# Mutations at the interface between a nanobody and a cupin protein

Target, a cupin domain-containing protein from Streptomycetaceae: MHRTADAEEWHDPATGYRRRRITGPRFPADIAEVHLPPGARVPYPAASPAFQRVAVWVLDGRLTFHEGDAVHELCAGDSIEIDEPVPHVFANTSDAECRYAVVLTRVARP

Starting nanobody (VHH): QVQLQESGGGLVAAGGSLRLSCAASGNTISGFLVGWYRQAPGKERELVASISANGRANYADSVKGRFTISRDNAKNTVYLAMASLKPEDTAVYYCAADRGGYYMGEDLTEEYVDYWGQGTQVTVSS

The two are predicted to dock like this:
Amino acid sequence: MHRTADAEEWHDPATGYRRRRITGPRFPADIAEVHLPPGARVPYPAASPAFQRVAVWVLDGRLTFHEGDAVHELCAGDSIEIDEPVPHVFANTSDAECRYAVVLTRVARP
Amino acid sequence: QVQLQESGGGLVAAGGSLRLSCAASGNTISGFLVGWYRQAPGKERELVASISANGRANYADSVKGRFTISRDNAKNTVYLAMASLKPEDTAVYYCAADRGGYYMGEDLTEEYVDYWGQGTQVTVSS
């Protein structure tokens, strides 16, 4: 049982985004909630999917999600599974904060 | 499976410098949150520095301004440049990686570490 008031939230001073891990280390999936302010862009390099599968689920606002050269516009309720080992960008091109969840699988520890 | 191998430890005089390397094999760590822990004799293991997939670094207060963490994804390697070394920095240094850190964070937490290196000894003489 995890209360929002007890969660550690990381704040990026460069972009203003805020992030917190929802699940603990023994749970087989990592879930994080992100608050992405207007105008923010958060790039990620290509990564191997061999050890993890990733989904993005927009909870409020709008997210512009780049998957290599492809651009996806997600509104609240929309989701996308990340399959491509290409660079990704999470961008908020709107005038309001975007809130989204990132879910990735973990292999259980031995 | 990812294997982490540290190198660059050794004996150095106070005020000196060392550069630790953590080379990964078995798969790329370019998306991982990677960092360095250290454990001095009789002490608990503590986080020294971490670096996110984006290249953003986090440091323990005791090493800020003296240590620099960096990554070279082309070489699948993370580095810890240590300057102005003190006897208090004497410890075994361990490379640690959290594969769930790709989109998840910039702060490495020991409970989330998936892969550990075997450790490299750093000894700073007074």

The site lay mainly on the target's strands, where hydrophobic residues such as Val54, Ile82, Val102 and Leu104 accompanied the charged Arg19, Arg21, Asp30 and Arg106. It also included Trp10, Tyr44, Phe51 and several loop prolines. The nanobody engaged it chiefly through CDR3.

All structures and binding effects described here came from computation, not experiment. Numbering is sequential along each chain and follows no antibody scheme. Each step mutated the parent, the best nanobody up to that point.

## Step 1: M104W, Y112W and V113Y

In CDR3, Met104 packed against target residues including Asp30, Ala32 and Val102, Tyr112 lay against the target's Arg21, Gly24 and Pro25, and Val113 had no steady partner. The mutations loosened the predicted grip and were discarded. No reliable pose emerged. Tryptophan may have overfilled the methionine's space, although all three side chains had grown.

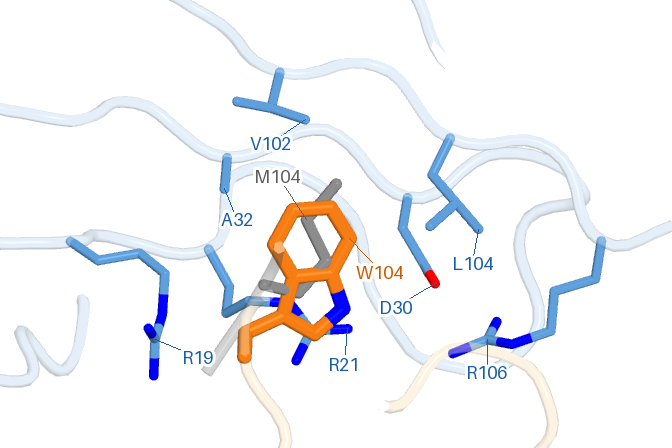
M104W near target Arg19, Asp30, Ala32 and Val102, with the old side chain gray, the new one orange and target residues blue. These views use one predicted model apiece and draw its polar contacts as dashes; the discussion ignores those that don't recur across predictions.

## Step 2: L33A, G100S and D107Y

Leu33 in CDR1 made no lasting contact. In CDR3, the Gly100 backbone hydrogen-bonded to target Arg21, and Asp107 rested on target Trp10. Predicted affinity was preserved, and the parent stayed. Ser100 bonded to the target's Asp30 and Arg106 instead, while Tyr107 still met Trp10, suggesting an even exchange.

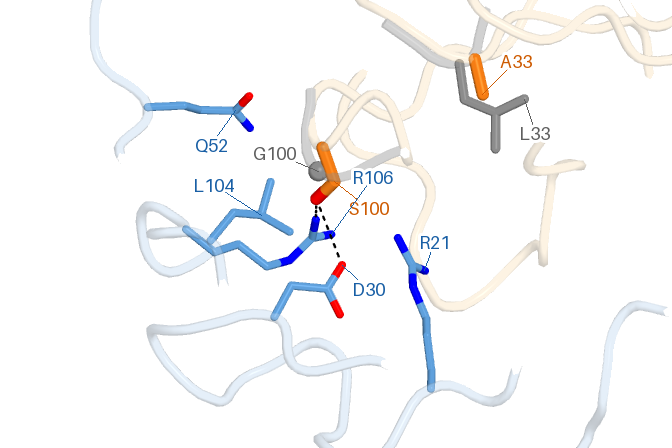
G100S and L33A, with target Arg21, Asp30 and Arg106.

## Step 3: D98N

Asp98 in CDR3 formed salt bridges with the target's Arg21 and Arg106. With asparagine there, binding was expected to be poorer, and the mutation was dropped. The complex could not be modelled confidently. Because asparagine keeps roughly the same shape, the missing negative charge was the likely cause.

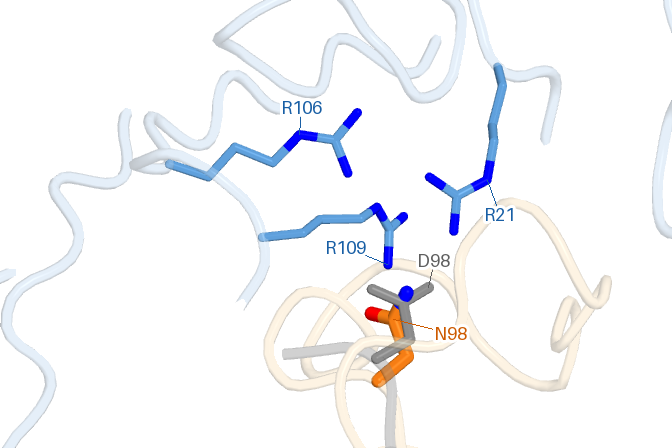
D98N beside target Arg21, Arg106 and Arg109.

## Step 4: M104L, E106T and D107Y

The binder's Met104 reached target Ala32 and Val102, while its Glu106 and Asp107 touched target Trp10. The modelled grip weakened, and the parent was retained. The variant had no dependable pose. Since D107Y had been tolerated in step 2, suspicion fell on the branched leucine or the shorter, uncharged threonine.

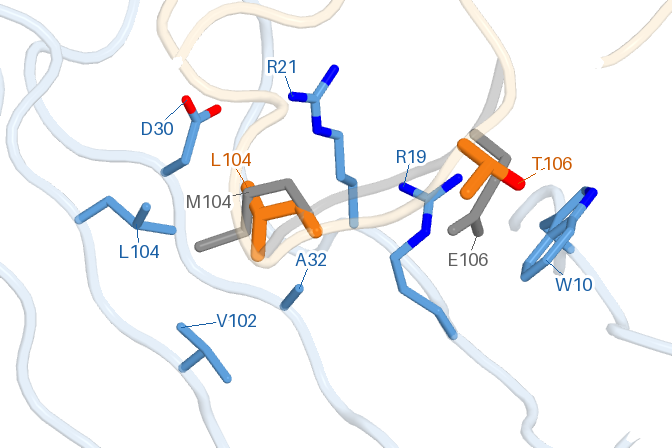
M104L and E106T among target Trp10, Arg19, Ala32 and Val102.

## Step 5: N27T, S30G and Y102T

In CDR1, Asn27 contacted target Phe51 and Ser30 grazed target Ala46 and Ala47. Tyr102 in CDR3 lay on the target's Tyr44, Pro45 and Ala47, hydrogen-bonding to the Pro45 backbone. Computed affinity held level, so the parent remained. Thr27 kept the Phe51 contact and Thr102 bonded to target Gln52, implying that the ring at 102 was dispensable.

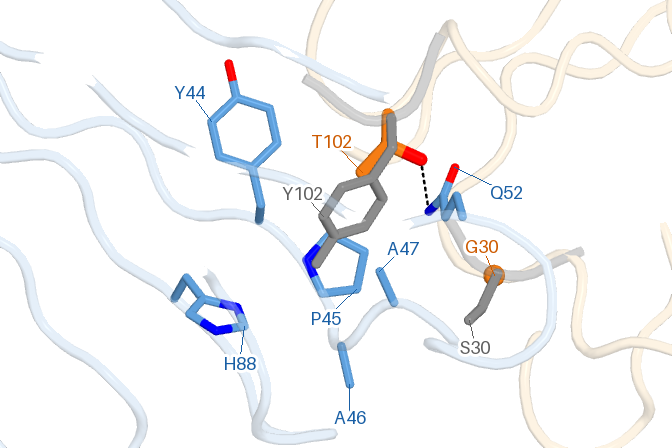
Y102T and S30G near target Tyr44, Pro45, Ala47 and Gln52.

## Step 6: Y102W, E111R and Y112F

Binder Tyr102 covered target Tyr44 and Pro45, and binder Glu111 touched target Pro25. Binder Tyr112 packed there too, hydrogen-bonding to the target's Thr23 backbone. Binding was predicted to be comparable, and nothing was adopted. Trp102 still covered Pro45, and Arg111 paired with target Glu8. Phe112 preserved the tyrosine's packing, suggesting that the hydroxyl mattered little.

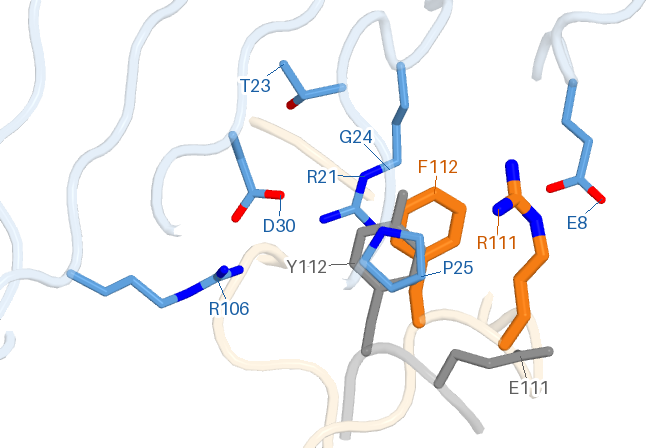
Y112F and E111R with target Glu8, Arg21, Thr23 and Pro25.

## Step 7: Y102P

Proline alone replaced binder Tyr102, removing the ring that lay on target Tyr44, Pro45 and Ala47. The predicted grip tightened, and this variant became the parent. Pro102 only brushed the target, so its own contacts did not explain the gain. It may have stiffened CDR3 in a suitable shape. Elsewhere, binder Phe32 reached target Phe51, and binder Arg56 packed on target Trp10.

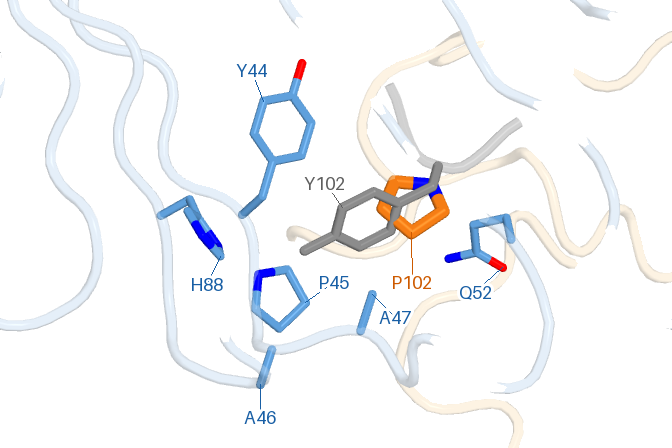
Y102P beside target Tyr44, Pro45, Ala47 and Gln52.

## Step 8: D98N, Y103L and E106L

Within CDR3, Asp98 paired with target arginines and Glu106 touched target Trp10. Tyr103 nestled among the target's Tyr44, Val54, Ile82, Phe90 and Val102. Predicted affinity fell sharply, and the set was rejected. No trustworthy pose remained. D98N had been unfavorable alone, and losing the tyrosine's broad packing may have added to the cost.

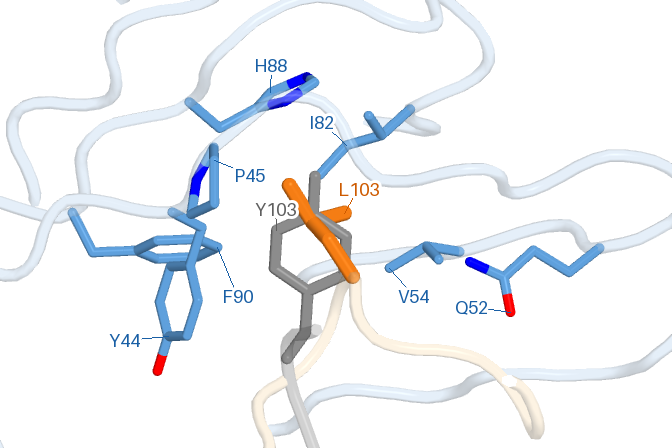
Y103L among target Tyr44, Val54, Ile82 and Phe90.

## Step 9: N54F

Asn54 in CDR2 hydrogen-bonded to the backbone of target Pro43. With phenylalanine, binding was expected to be poorer, and the parent stood. The variant's placement was uncertain. Phenylalanine could not make that bond, and in this parent apparently offered too little in return.

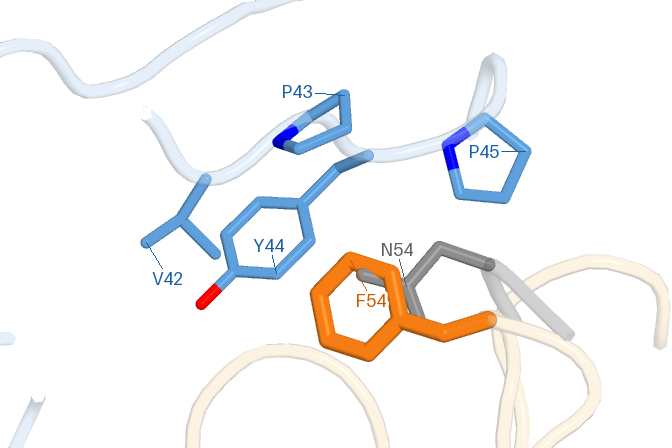
N54F near target Pro43, Tyr44 and Pro45.

## Step 10: G100A, G105Q and Y112Q

In CDR3, Gly100 skimmed target Leu104 and Arg106, Gly105 skimmed target Arg19, and Tyr112 lay against target Arg21, Gly24 and Pro25. The computed grip loosened greatly, and the mutations were abandoned. No convincing pose was found. Loss of the ring or of glycine's backbone freedom could have been responsible.

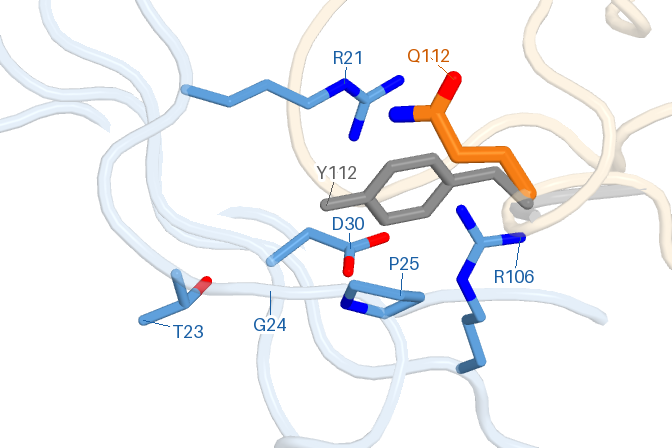
Y112Q, laid onto the parent's pose, with target Arg21, Gly24 and Pro25.

## Step 11: R99W, Y103F and E106L

Binder Arg99 touched target Phe51 and sat close to the like charge of target Arg106. Binder Tyr103 occupied the hydrophobic patch, and binder Glu106 met target Trp10. Modelled affinity dropped steeply, leaving the parent in place. Without a reliable pose, the added bulk, missing hydroxyl and lost carboxylate all remained possible causes.

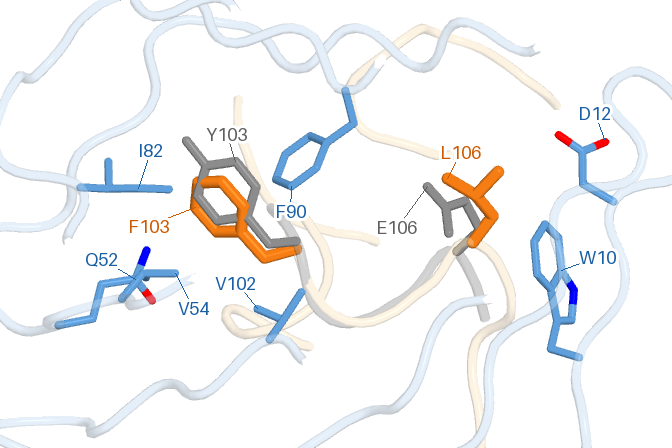
Y103F and E106L with target Trp10, Val54, Ile82 and Phe90.

## Step 12: N54F, A57T and R99V

In CDR2, Asn54 bonded to the target's Pro43 backbone and Ala57 had no steady contact, while Arg99 in CDR3 adjoined target Phe51 and Arg106. Binding was predicted to be better, and all three mutations were carried forward. Phe54 packed on target Tyr44, and Thr57 stayed clear. Val99 kept the arginine's packing without its charge, plausibly relieving repulsion. Since N54F alone had been unfavorable, its companions evidently mattered.

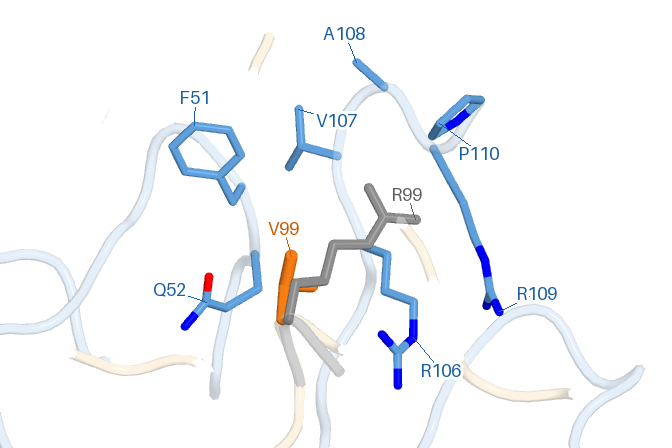
R99V beside target Phe51, Gln52 and Arg106.

## Step 13: F54W, V99I and Y103T

The binder's Phe54 lay on target Tyr44, and its Val99 on target Phe51 and Arg106. Its Tyr103 filled the hydrophobic patch and hydrogen-bonded to target His88. The predicted grip was much looser, and the variant was set aside. Its pose was unresolved. Threonine was probably too short to fill the patch, though the other two residues may have caused crowding.

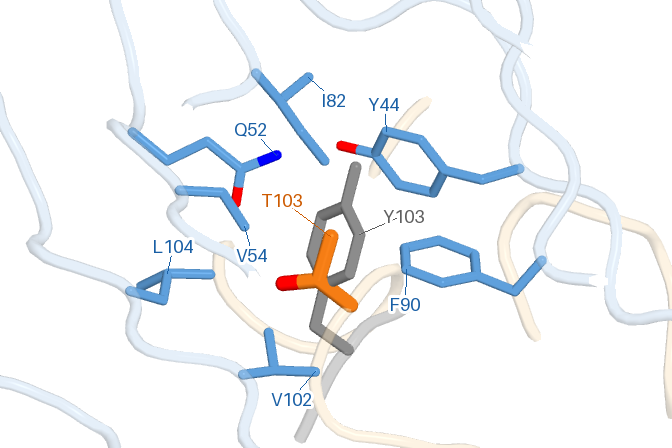
Y103T among target Tyr44, Val54, Ile82 and Val102.

## Step 14: F54L, D114E and Y115I

Binder Phe54 contacted target Tyr44. At the end of CDR3, Asp114 formed salt bridges with target Arg106 and Arg109, and Tyr115 touched target Phe51. Computed affinity slipped, and the parent was kept. Leu54 still met Tyr44, but Glu114 paired only with Arg106, and both Ile115 and Val99 lost hold of Phe51. Thinner packing around that ring may have contributed.

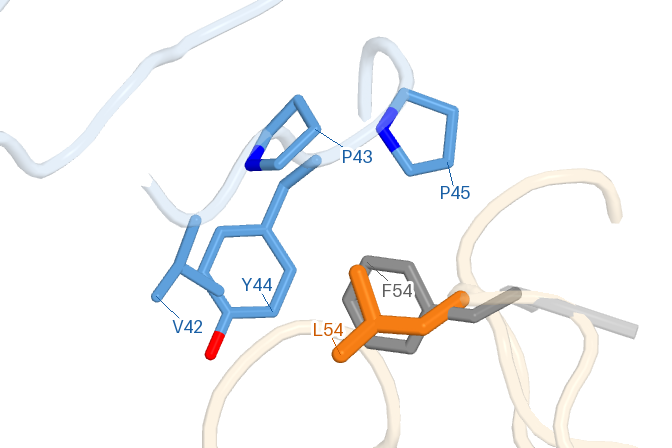
F54L near target Pro43, Tyr44 and Pro45.

## Step 15: N27Q, F32G and A53Q

Asn27 and Phe32 in CDR1 both touched target Phe51, and Ala53 in CDR2 rested on target Pro45. Binding was expected to be far poorer, and the mutations were discarded. No credible pose emerged. Glycine removed an aromatic partner of Phe51, and either glutamine may have been too long.

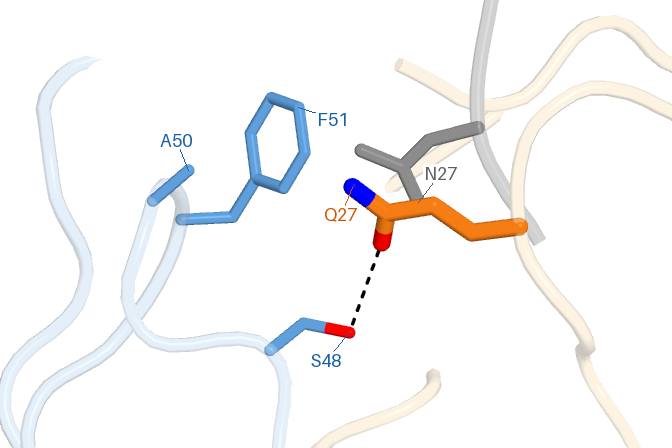
N27Q beside target Ser48, Ala50 and Phe51.

## Step 16: R56Y, G100S and D107R

Arg56 in CDR2 packed on target Trp10 and formed a salt bridge with target Asp12. In CDR3, Gly100 grazed target Leu104 and Arg106, and Asp107 no longer had a steady partner. The modelled grip tightened, giving a new parent.

Tyr56 spread across the target's Trp10, Asp12 and Pro13, hydrogen-bonding to Asp12. Ser100 packed on Leu104 and bonded to Arg106. Arg107 made no stable contact, but binder Glu106 gained a salt bridge with target Arg19. Broader packing and new polar contacts probably helped, although no mutation was isolated.

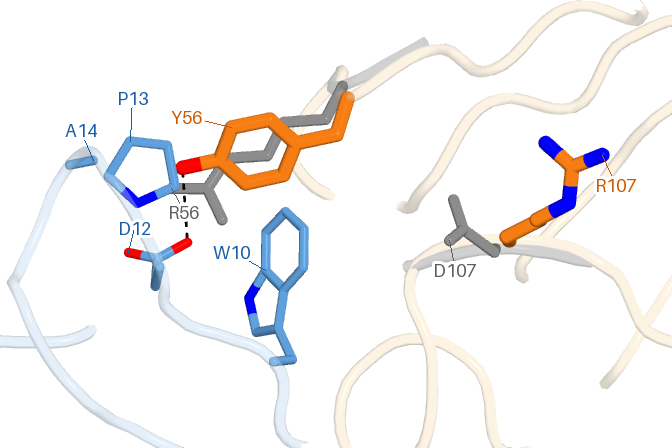
R56Y and D107R with target Trp10, Asp12 and Pro13.

## Step 17: F54N

Binder Phe54, which packed on target Tyr44, was returned to asparagine. Predicted affinity declined, so phenylalanine stayed. Asn54 merely skimmed target Pro43 and Pro45 and did not recover its hydrogen bond. Taken with step 9, this suggested that the preferred residue depended on the surrounding mutations.

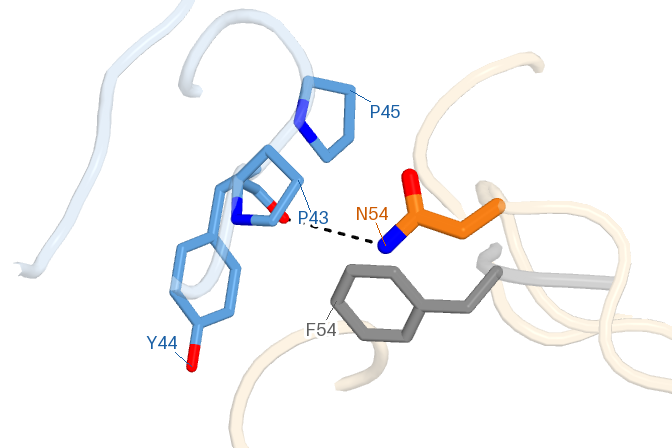
F54N beside target Pro43, Tyr44 and Pro45.

## Step 18: F32L, Y112K and D114F

The binder's Phe32 met target Phe51, its Tyr112 covered target Arg21, Gly24 and Pro25, and its Asp114 paired with target Arg106. Binding was predicted to be much poorer, and the set was rejected. Leu32 retained its contact. Lys112 paired with target Asp30 but sat near Arg21 and Arg106, while Phe114 packed on Arg106 without a salt bridge. Adding positive charge and removing negative charge beside these arginines probably outweighed the new contacts.

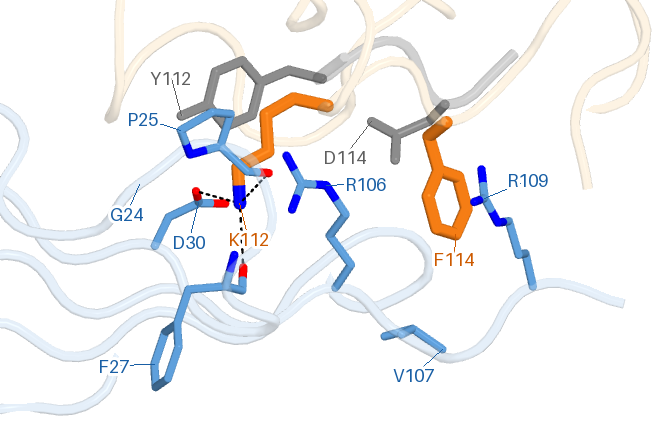
Y112K and D114F near target Pro25, Asp30, Arg106 and Arg109.

## Step 19: A53M

Ala53 in CDR2 lightly touched target Pro45. Methionine loosened the computed grip and was not adopted. Met53 packed on target Tyr44 and Pro45, but binder Tyr103 lost contact with target Leu104. The larger residue may have shifted the binder, though the contacts did not settle the cause.

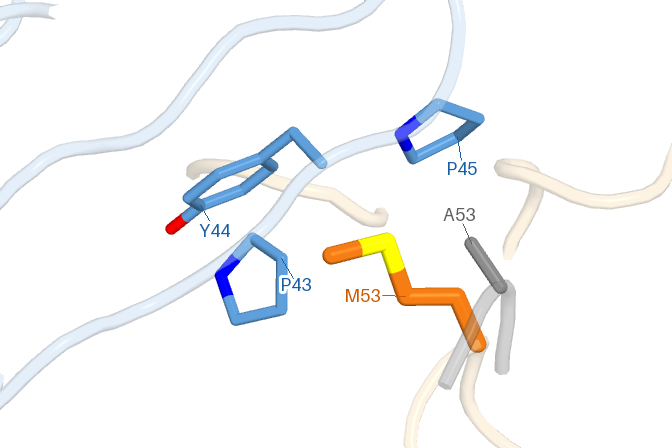
A53M beside target Pro43, Tyr44 and Pro45.

## The resulting nanobody

The best design came from step 16 and carried N54F, R56Y, A57T, R99V, G100S, Y102P and D107R. Its interface was modelled confidently, and it was predicted to bind far better than the starting nanobody.

Final sequence: QVQLQESGGGLVAAGGSLRLSCAASGNTISGFLVGWYRQAPGKERELVASISAFGYTNYADSVKGRFTISRDNAKNTVYLAMASLKPEDTAVYYCAADVSGPYMGERLTEEYVDYWGQGTQVTVSS

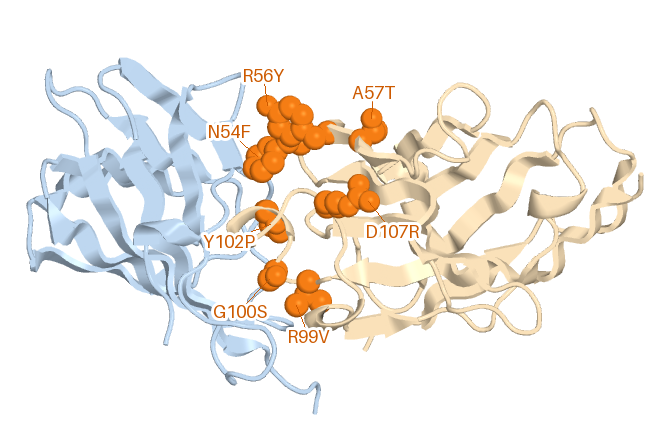
The final complex, with the target pale blue, the binder pale orange and side chains differing from the start as orange spheres.

## What the target asked of a binder

The predictions favored a CDR3 with Tyr103 in the target's hydrophobic patch near His88, and Met104 against target Ala32 and Val102. Every variant replacing either fared worse, although always alongside other mutations. Proline was favored at binder position 102, despite its modest contact.

Around target Arg106, the predictions favored acidic Asp98 and Asp114, a small neutral Val99, and Ser100 as a hydrogen-bond partner. Binder Glu106 complemented target Arg19. Aromatic binder residues suited the remaining surfaces: Phe54 on Tyr44 once the other mutations were present, Tyr56 on Trp10 and Pro13, Phe32 and Tyr115 on Phe51, and tyrosine or phenylalanine at 112 on Pro25.

The clearest things to avoid were neutralizing binder Asp98 and enlarging binder Ala53 to methionine. Combined mutations also argued against positive charge beside the target's Arg21 and Arg106, and against removing the aromatic rings at binder positions 103 and 112.